Biochemist: The target is the alphaproteobacterial invasion protein IalB: MTRLIALVLAATTATAAWSQDLIDKGFVHGWNLMVDPALGNGCLIQTVYQDLSVVRLGYDELGNRGYFTVYNQAWGEIEDGKSYPVTFDLDGEKFEATAIGAKQDKIRGATVFFTDREFVHAIAQRNAMTVYGADGRQVMAIDLKGTAKALEYARECQKEQG

The starting design is a 90-residue minibinder: QELLSGFDSDAVKWYRRIFSNQANKDSETARYAFEKIKSIYESGGLSPEAAISILEGILEKMEKKGIKDEELISEIKSLIEKAKEELKAQ

Folding the sequences together gives this model.
Amino acid sequence: MTRLIALVLAATTATAAWSQDLIDKGFVHGWNLMVDPALGNGCLIQTVYQDLSVVRLGYDELGNRGYFTVYNQAWGEIEDGKSYPVTFDLDGEKFEATAIGAKQDKIRGATVFFTDREFVHAIAQRNAMTVYGADGRQVMAIDLKGTAKALEYARECQKEQG
Amino acid sequence: QELLSGFDSDAVKWYRRIFSNQANKDSETARYAFEKIKSIYESGGLSPEAAISILEGILEKMEKKGIKDEELISEIKSLIEKAKEELKAQ
């Protein structure tokens, strides 16, 4: 019952469009803690890396899933909504996934969704992540040290959203 | 006199918002934001115009939050002046 109602609301709010601003909840341990009304008030953490990659880890409450998103101004060829096969290397352990192209204020990016939303915490506990595209070329590499502590604030934030 | 277009400023406004929000609590968070922008700019990752806009956003947030770290404010202003001189040299 609740999931069906939430899915209907998500479809209608996504088409309404101008209420897309993230709600800033402050800066914790090197990350901005925020709430995304477009994702059913999903809480997230966001930071910017040296290469201007904007990284988000959080919850999609409408889809009952976790997510990892990266935006980068250099990624002009990523198409919004398109599927891209990627391989994650998390401290030497490899995983295959599908990234979905995304766009924020003309900056292109990609999102990987996790059906088990706790998996975003397992990722955040790693030391490093390297992402490879379908051709085997490295697309990005980021330092994850300390990320798990910041993501726990998103977990607490999410309890407050109901 | 021609105003800057919203096209390039949309991306810069997004980064300005991100970094000014990182400087939202105290001098430590403001310094964190400043050091990230400084490092990116000095490595060639930002145009002088973008760096100026983002750094001014950090100063504005510091003023609004009452952050009185004189040394940090002086460092930020010094980098803004460096970027302005580079912009004039183009």
């Amino acid at each position: 019952m609740t999931r069906l109602i939430a899915l209907v609301l998500a479809a209608t709010t996504a088409t309404a469009a101008w209420s897309q601003d993230l709600i800033d909840k402050g800066f914790v341990h090197g990350w901005n803690l925020m709430v995304d009304p477009a994702l059913g008030n999903g809480c997230l953490i966001q930071t910017v890396y040296q290469d201007l990659s904007v990284v988000r880890l959080g919850y999609d409450e409408l889809g009952n899933r976790g997510y990892f998103t990266v935006y980068n101004q250099a990624w002009g060829e990523i198409e919004d909504g398109k599927s891209y096969p990627v391989t994650f290397d998390l401290d030497g352990e490899k995983f295959e996934a599908t990234a979905i192209g995304a766009k924020q204020d003309k900056i292109r990016g990609a999102t990987v969704f996790f059906t088990d939303r706790e998996f975003v915490h397992a990722i955040a506990q790693r030391n490093a992540m390297t992402v490879y595209g379908a051709d085997g070329r490295q697309v990005m590499a980021i330092d994850l040290k300390g990320t798990a502590k910041a993501l726990e604030y998103a977990r607490e934030c999410q309890k407050e959203q109901g | 006199q021609e105003l800057l277009s919203g096209f390039d400023s949309d991306a810069v406004k997004w980064y300005r918002r991100i970094f000014s929000n990182q400087a939202n609590k105290d001098s430590e968070t403001a310094r964190y934001a400043f050091e990230k922008i400084k490092s990116i700019y000095e490595s060639g990752g930002l145009s002088p115009e973008a760096a100026i806009s983002i750094l001014e956003g950090i100063l504005e947030k510091m003023e609004k939050k009452g952050i009185k770290d004189e040394e940090l404010i002086s460092e930020i202003k010094s980098l803004i002046e460096k970027a302005k001189e580079e912009l004039k040299a183009q």

How does it sit?

Structural biologist: Its first two helices lie against target strands and neighbouring loops. Helix 1 meets the target's Val48, Leu52, Val54, Tyr71 and Ile107, while helix 2 runs from Phe27 to Gln50 and Leu52. Every structure and every change in binding here is computed, not measured.

Biochemist: What does the binder mutation S39N do?

Structural biologist: Ser39, in helix 2, hydrogen-bonds to the target's Gln50. With asparagine, predicted affinity is lower, so the starting design remains the working design. No reliable pose emerges, but the larger amide may fit that spot poorly.

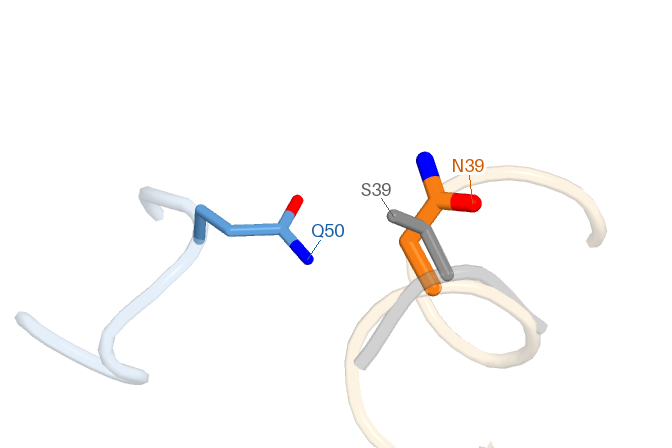
S39N overlaid on the earlier pose, with the old side chain gray, the new one orange and target Gln50 blue. The close-ups each come from a single predicted structure, whose polar contacts are dashed; the description keeps to bonds found in a majority of the models.

Biochemist: And I18V?

Structural biologist: Ile18, in helix 1, rests against the target's Val54. The mutation is predicted to weaken binding greatly, leaving the pose uncertain. Valine is one carbon smaller and may not fill the hydrophobic contact.

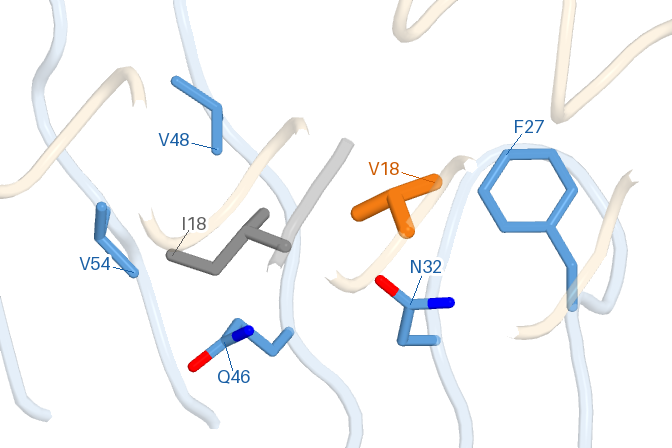
I18V overlaid on the earlier pose, near target Val48 and Val54.

Biochemist: What about K36I?

Structural biologist: Lys36, in helix 2, hydrogen-bonds to the target's Thr47 and Val48 backbone, and leans on Val48. This step is predicted to improve binding and becomes the working design. Ile36 touches Gln50 instead. The binder's Leu4 and Phe19 now reach Leu52, and its Gln22 reaches Val48, although Tyr32 leaves Phe27. Better packing overall may outweigh the lost hydrogen bonds.

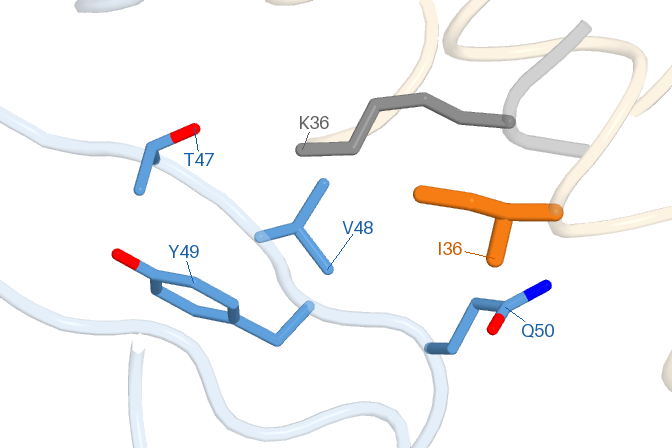
K36I beside target Thr47, Val48 and Gln50.

Biochemist: How does Y15M fare?

Structural biologist: Tyr15, in helix 1, lies against the target's Leu52 and Gln73 and hydrogen-bonds to their backbones. The variant is predicted to bind far more weakly and has no dependable pose. Methionine presumably cannot replace either the ring or its hydroxyl.

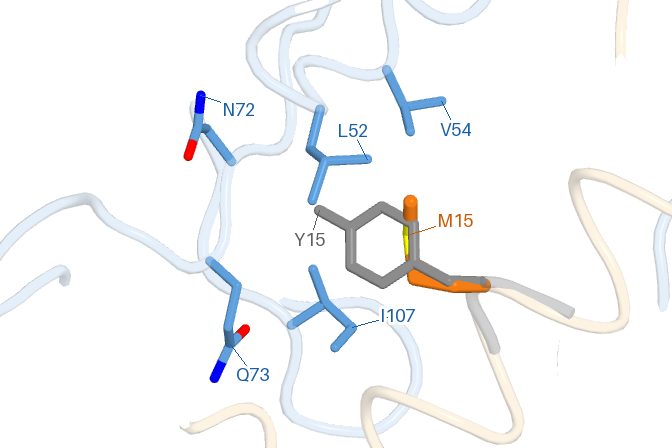
Y15M near target Leu52 and Gln73.

Biochemist: What happens with W14D?

Structural biologist: Trp14, in helix 1, covers the target's Val54, Tyr71 and Ile107. Predicted affinity is much lower, and the binder's placement is unclear. A small, charged side chain probably suits this hydrophobic patch badly.

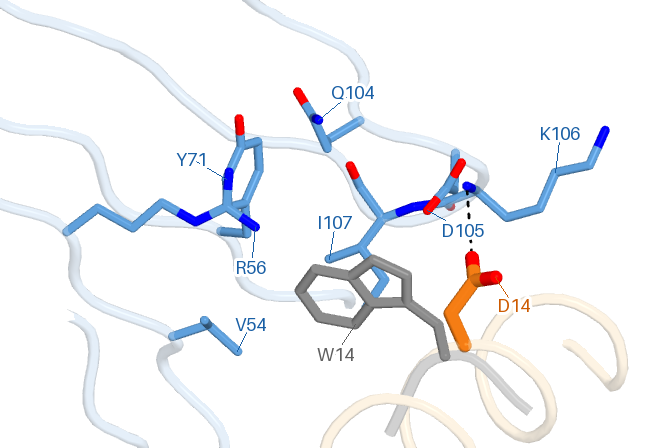
W14D near target Val54, Tyr71 and Ile107.

Biochemist: And Q22L/I40F together?

Structural biologist: Gln22, in helix 1, touches the target's Phe27 and Val48 and hydrogen-bonds to Thr47. Ile40, in helix 2, touches Leu52. Predicted affinity is essentially unchanged, so the working design stands. Leu22 keeps the packing and trades the Thr47 bond for a backbone hydrogen bond with Asn32. Phe40 touches Asp51 as well as Leu52, while the binder's Leu4 loses Leu52. Gains and losses may cancel.

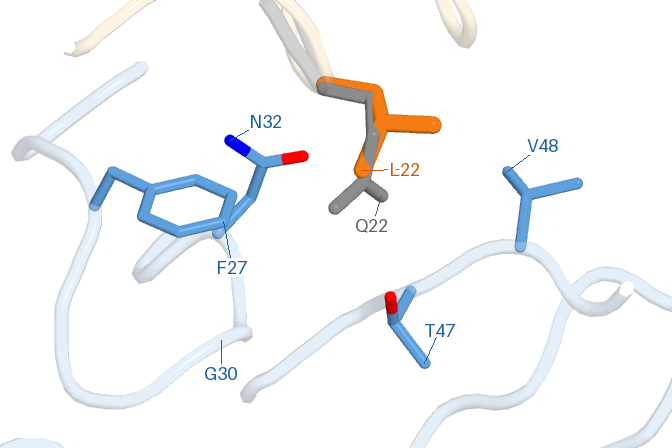
Q22L among target Phe27, Asn32, Thr47 and Val48.

Biochemist: What does N21K/T29S do?

Structural biologist: Asn21, in helix 1, makes a backbone hydrogen bond with the target's Asn32, and Thr29, in helix 2, sits against Phe27. The pair is predicted to strengthen binding and joins K36I in the working design. Both contacts persist, and Lys21 also reaches Met34, though the binder's Tyr32 loses a hydrogen bond to the Val48 backbone. Lysine's long carbon chain may add useful packing, but neither mutation can be credited alone.

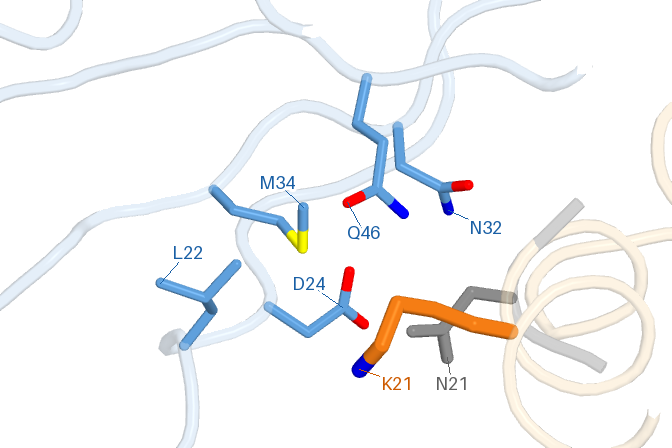
N21K near target Asn32 and Met34.

Biochemist: What about W14L?

Structural biologist: Trp14 now spans the target's Val54, Tyr71, Gln104, Asp105 and Ile107. Leucine is predicted to impair binding severely. It retains only Ile107, which the binder's Ala11 also comes to touch, and Lys21 loses its bond with Asn32. Being hydrophobic is apparently not enough here.

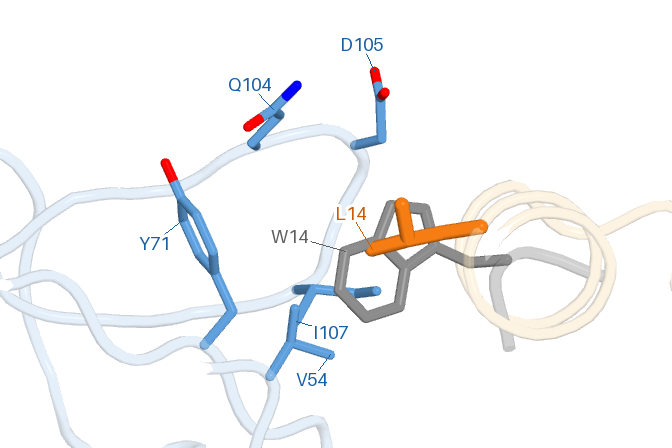
W14L near target Val54, Tyr71 and Ile107.

Biochemist: And W14S?

Structural biologist: It replaces the same tryptophan on the same patch, and predicted affinity is far lower. Ser14 hydrogen-bonds to the target's Asp105 and touches Ile107, as Tyr15 now does. However, the binder's Asp10 loses its salt bridge to Lys106, and Ile18 leaves Val48. The new polar contact seems a poor substitute for a broad ring.

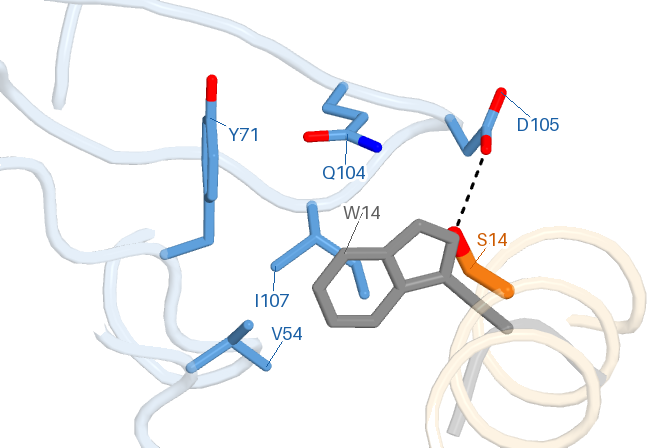
W14S near target Tyr71, Asp105 and Ile107.

Biochemist: How does K25V fare?

Structural biologist: Lys25, in the loop between helices 1 and 2, lies against the target's Phe27. Valine is predicted to weaken binding sharply, with no trustworthy pose. Its short, branched side chain might miss the ring or strain the loop.

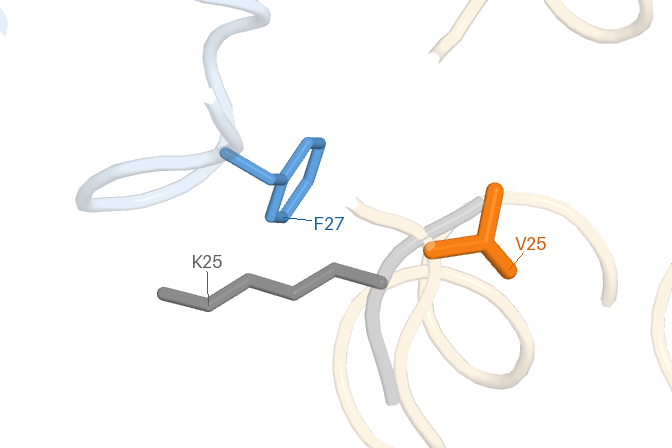
K25V overlaid on the earlier pose, beside target Phe27.

Biochemist: What happens with F19G/N24I?

Structural biologist: Phe19, in helix 1, contacts the target's Val48 and Leu52. The binder's loop residue Asn24 hydrogen-bonds to the target's Asp24. This variant is predicted to bind much more weakly, and its pose is unresolved. Glycine removes the ring and may loosen the helix, while isoleucine lacks the polar amide. Either could be responsible.

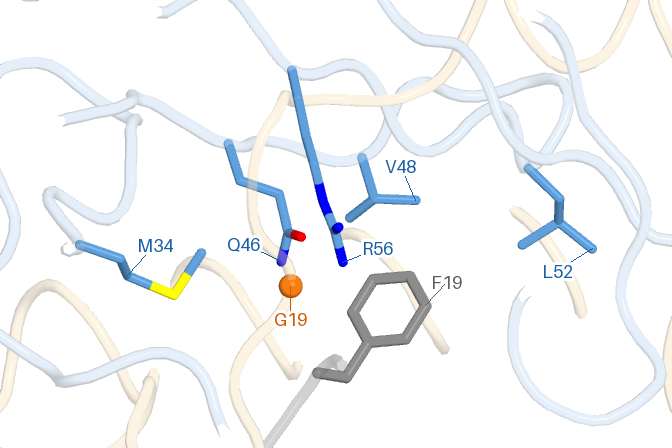
F19G overlaid on the earlier pose, near target Val48 and Leu52.

Biochemist: And S29L/Y32W?

Structural biologist: Ser29 and Tyr32, in helix 2, both touch the target's Phe27, and Tyr32 also meets Gly30. Predicted affinity is much lower, with no reliable placement. Both replacements are bulkier and could crowd Phe27, though their effects cannot be separated.

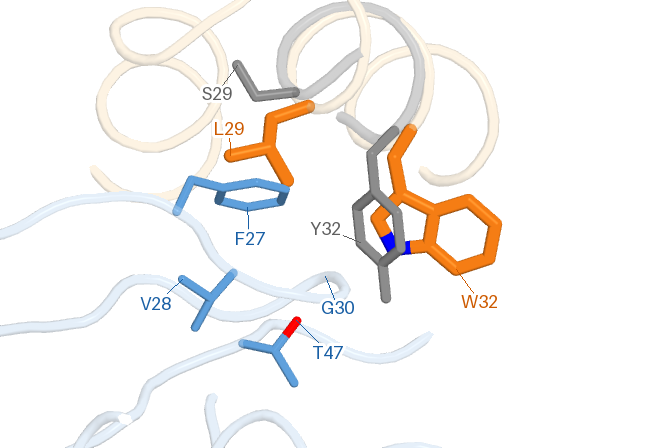
S29L/Y32W overlaid on the earlier pose, near target Phe27 and Gly30.

Biochemist: What about L4M/I18A?

Structural biologist: Leu4, in the binder's N-terminal loop, touches the target's Leu52 and Gln73, while Ile18 contacts Val48 and Val54. The pair is predicted to impair binding greatly and leaves the pose in doubt. Shortening Ile18 is the natural suspect after I18V, but Met4 may contribute.

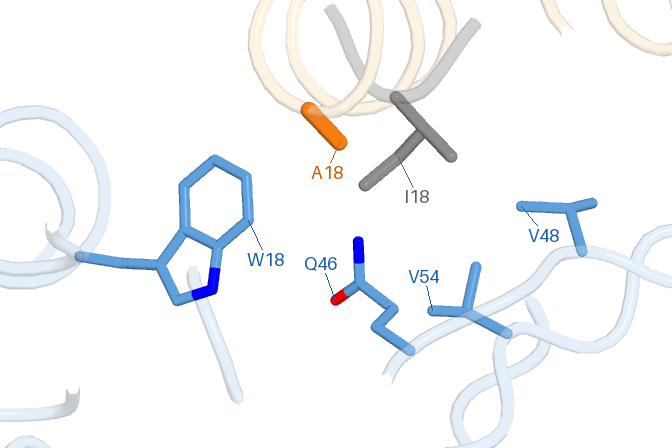
I18A near target Val48 and Val54.

Biochemist: What does F19Y/N24L do?

Structural biologist: Again, Phe19 starts against the target's Val48 and Leu52, and Asn24 is bonded to its Asp24. Predicted affinity is far lower, and no clear pose forms. Tyrosine may push a hydroxyl into a hydrophobic contact, or losing the asparagine may be enough.

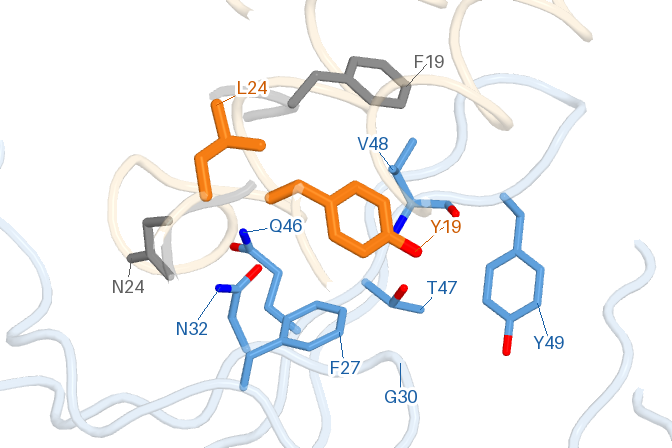
F19Y/N24L overlaid on the earlier pose, near target Asn32, Gln46 and Val48.

Biochemist: And N24M alone?

Structural biologist: It removes the amide facing the target's Asp24 and leaves Phe19 intact. This too is predicted to weaken binding greatly, without a dependable pose. Asparagine may matter for its polarity or for shaping the loop. Its loss could also explain both Phe19 pairs, so they say little about Phe19 itself.

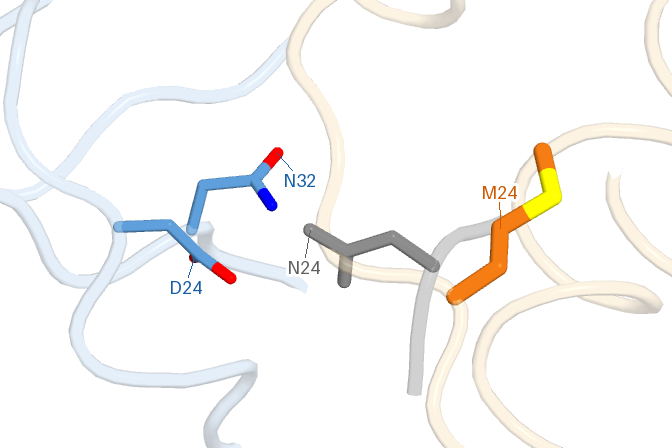
N24M overlaid on the earlier pose, near target Asp24 and Asn32.

Biochemist: How does W14F fare?

Structural biologist: Trp14 still covers the target's Val54, Tyr71, Gln104, Asp105 and Ile107. With phenylalanine the design is predicted to bind more tightly, and the mutation is kept. Phe14 holds all those contacts except Asp105. Set beside aspartate, leucine and serine, this suggests the patch needs an aromatic ring, though the contacts don't explain why the smaller ring is preferred.

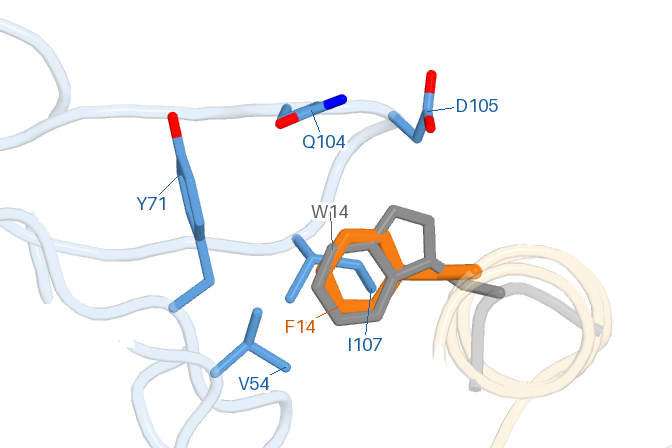
W14F among target Val54, Tyr71, Gln104 and Ile107.

Biochemist: Which design is best overall?

Structural biologist: The one carrying W14F/N21K/T29S/K36I. Its interface is confidently modelled, and its predicted affinity is much higher than at the start.

Its sequence is: QELLSGFDSDAVKFYRRIFSKQANKDSESARYAFEIIKSIYESGGLSPEAAISILEGILEKMEKKGIKDEELISEIKSLIEKAKEELKAQ

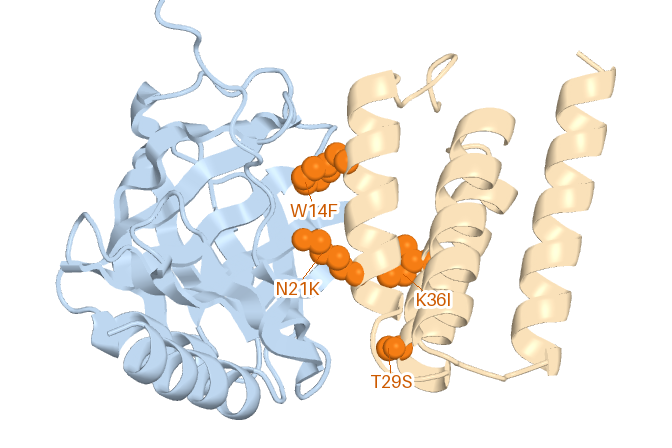
The final complex, with the target pale blue, the binder pale orange and the mutated side chains as orange spheres.

Biochemist: So what does this target want from a binder?

Structural biologist: The predictions favor an interface built on helix 1. That means an aromatic ring at position 14, preferably phenylalanine, over the target's Val54, Tyr71 and Ile107, with Tyr15 bonding to the Leu52 and Gln73 backbones and a full-sized Ile18 against Val48 and Val54. The binder's Phe19 extends that packing, while its Asp10 and Arg17 form salt bridges with the target's Lys106 and Asp105.

In the binder's loop, they favor keeping Asn24 and Lys25. Both finish against the target's Phe27, and Asn24 no longer shows its bond to Asp24, so its exact role is uncertain. They also favor isoleucine over lysine at 36, Ser39 over asparagine, and Lys21 with Ser29 as a pair.

The changes to avoid are a non-aromatic residue at 14, methionine at 15, a shorter side chain at 18, hydrophobic replacements at 24, valine at 25, and enlarging 29 and 32 together.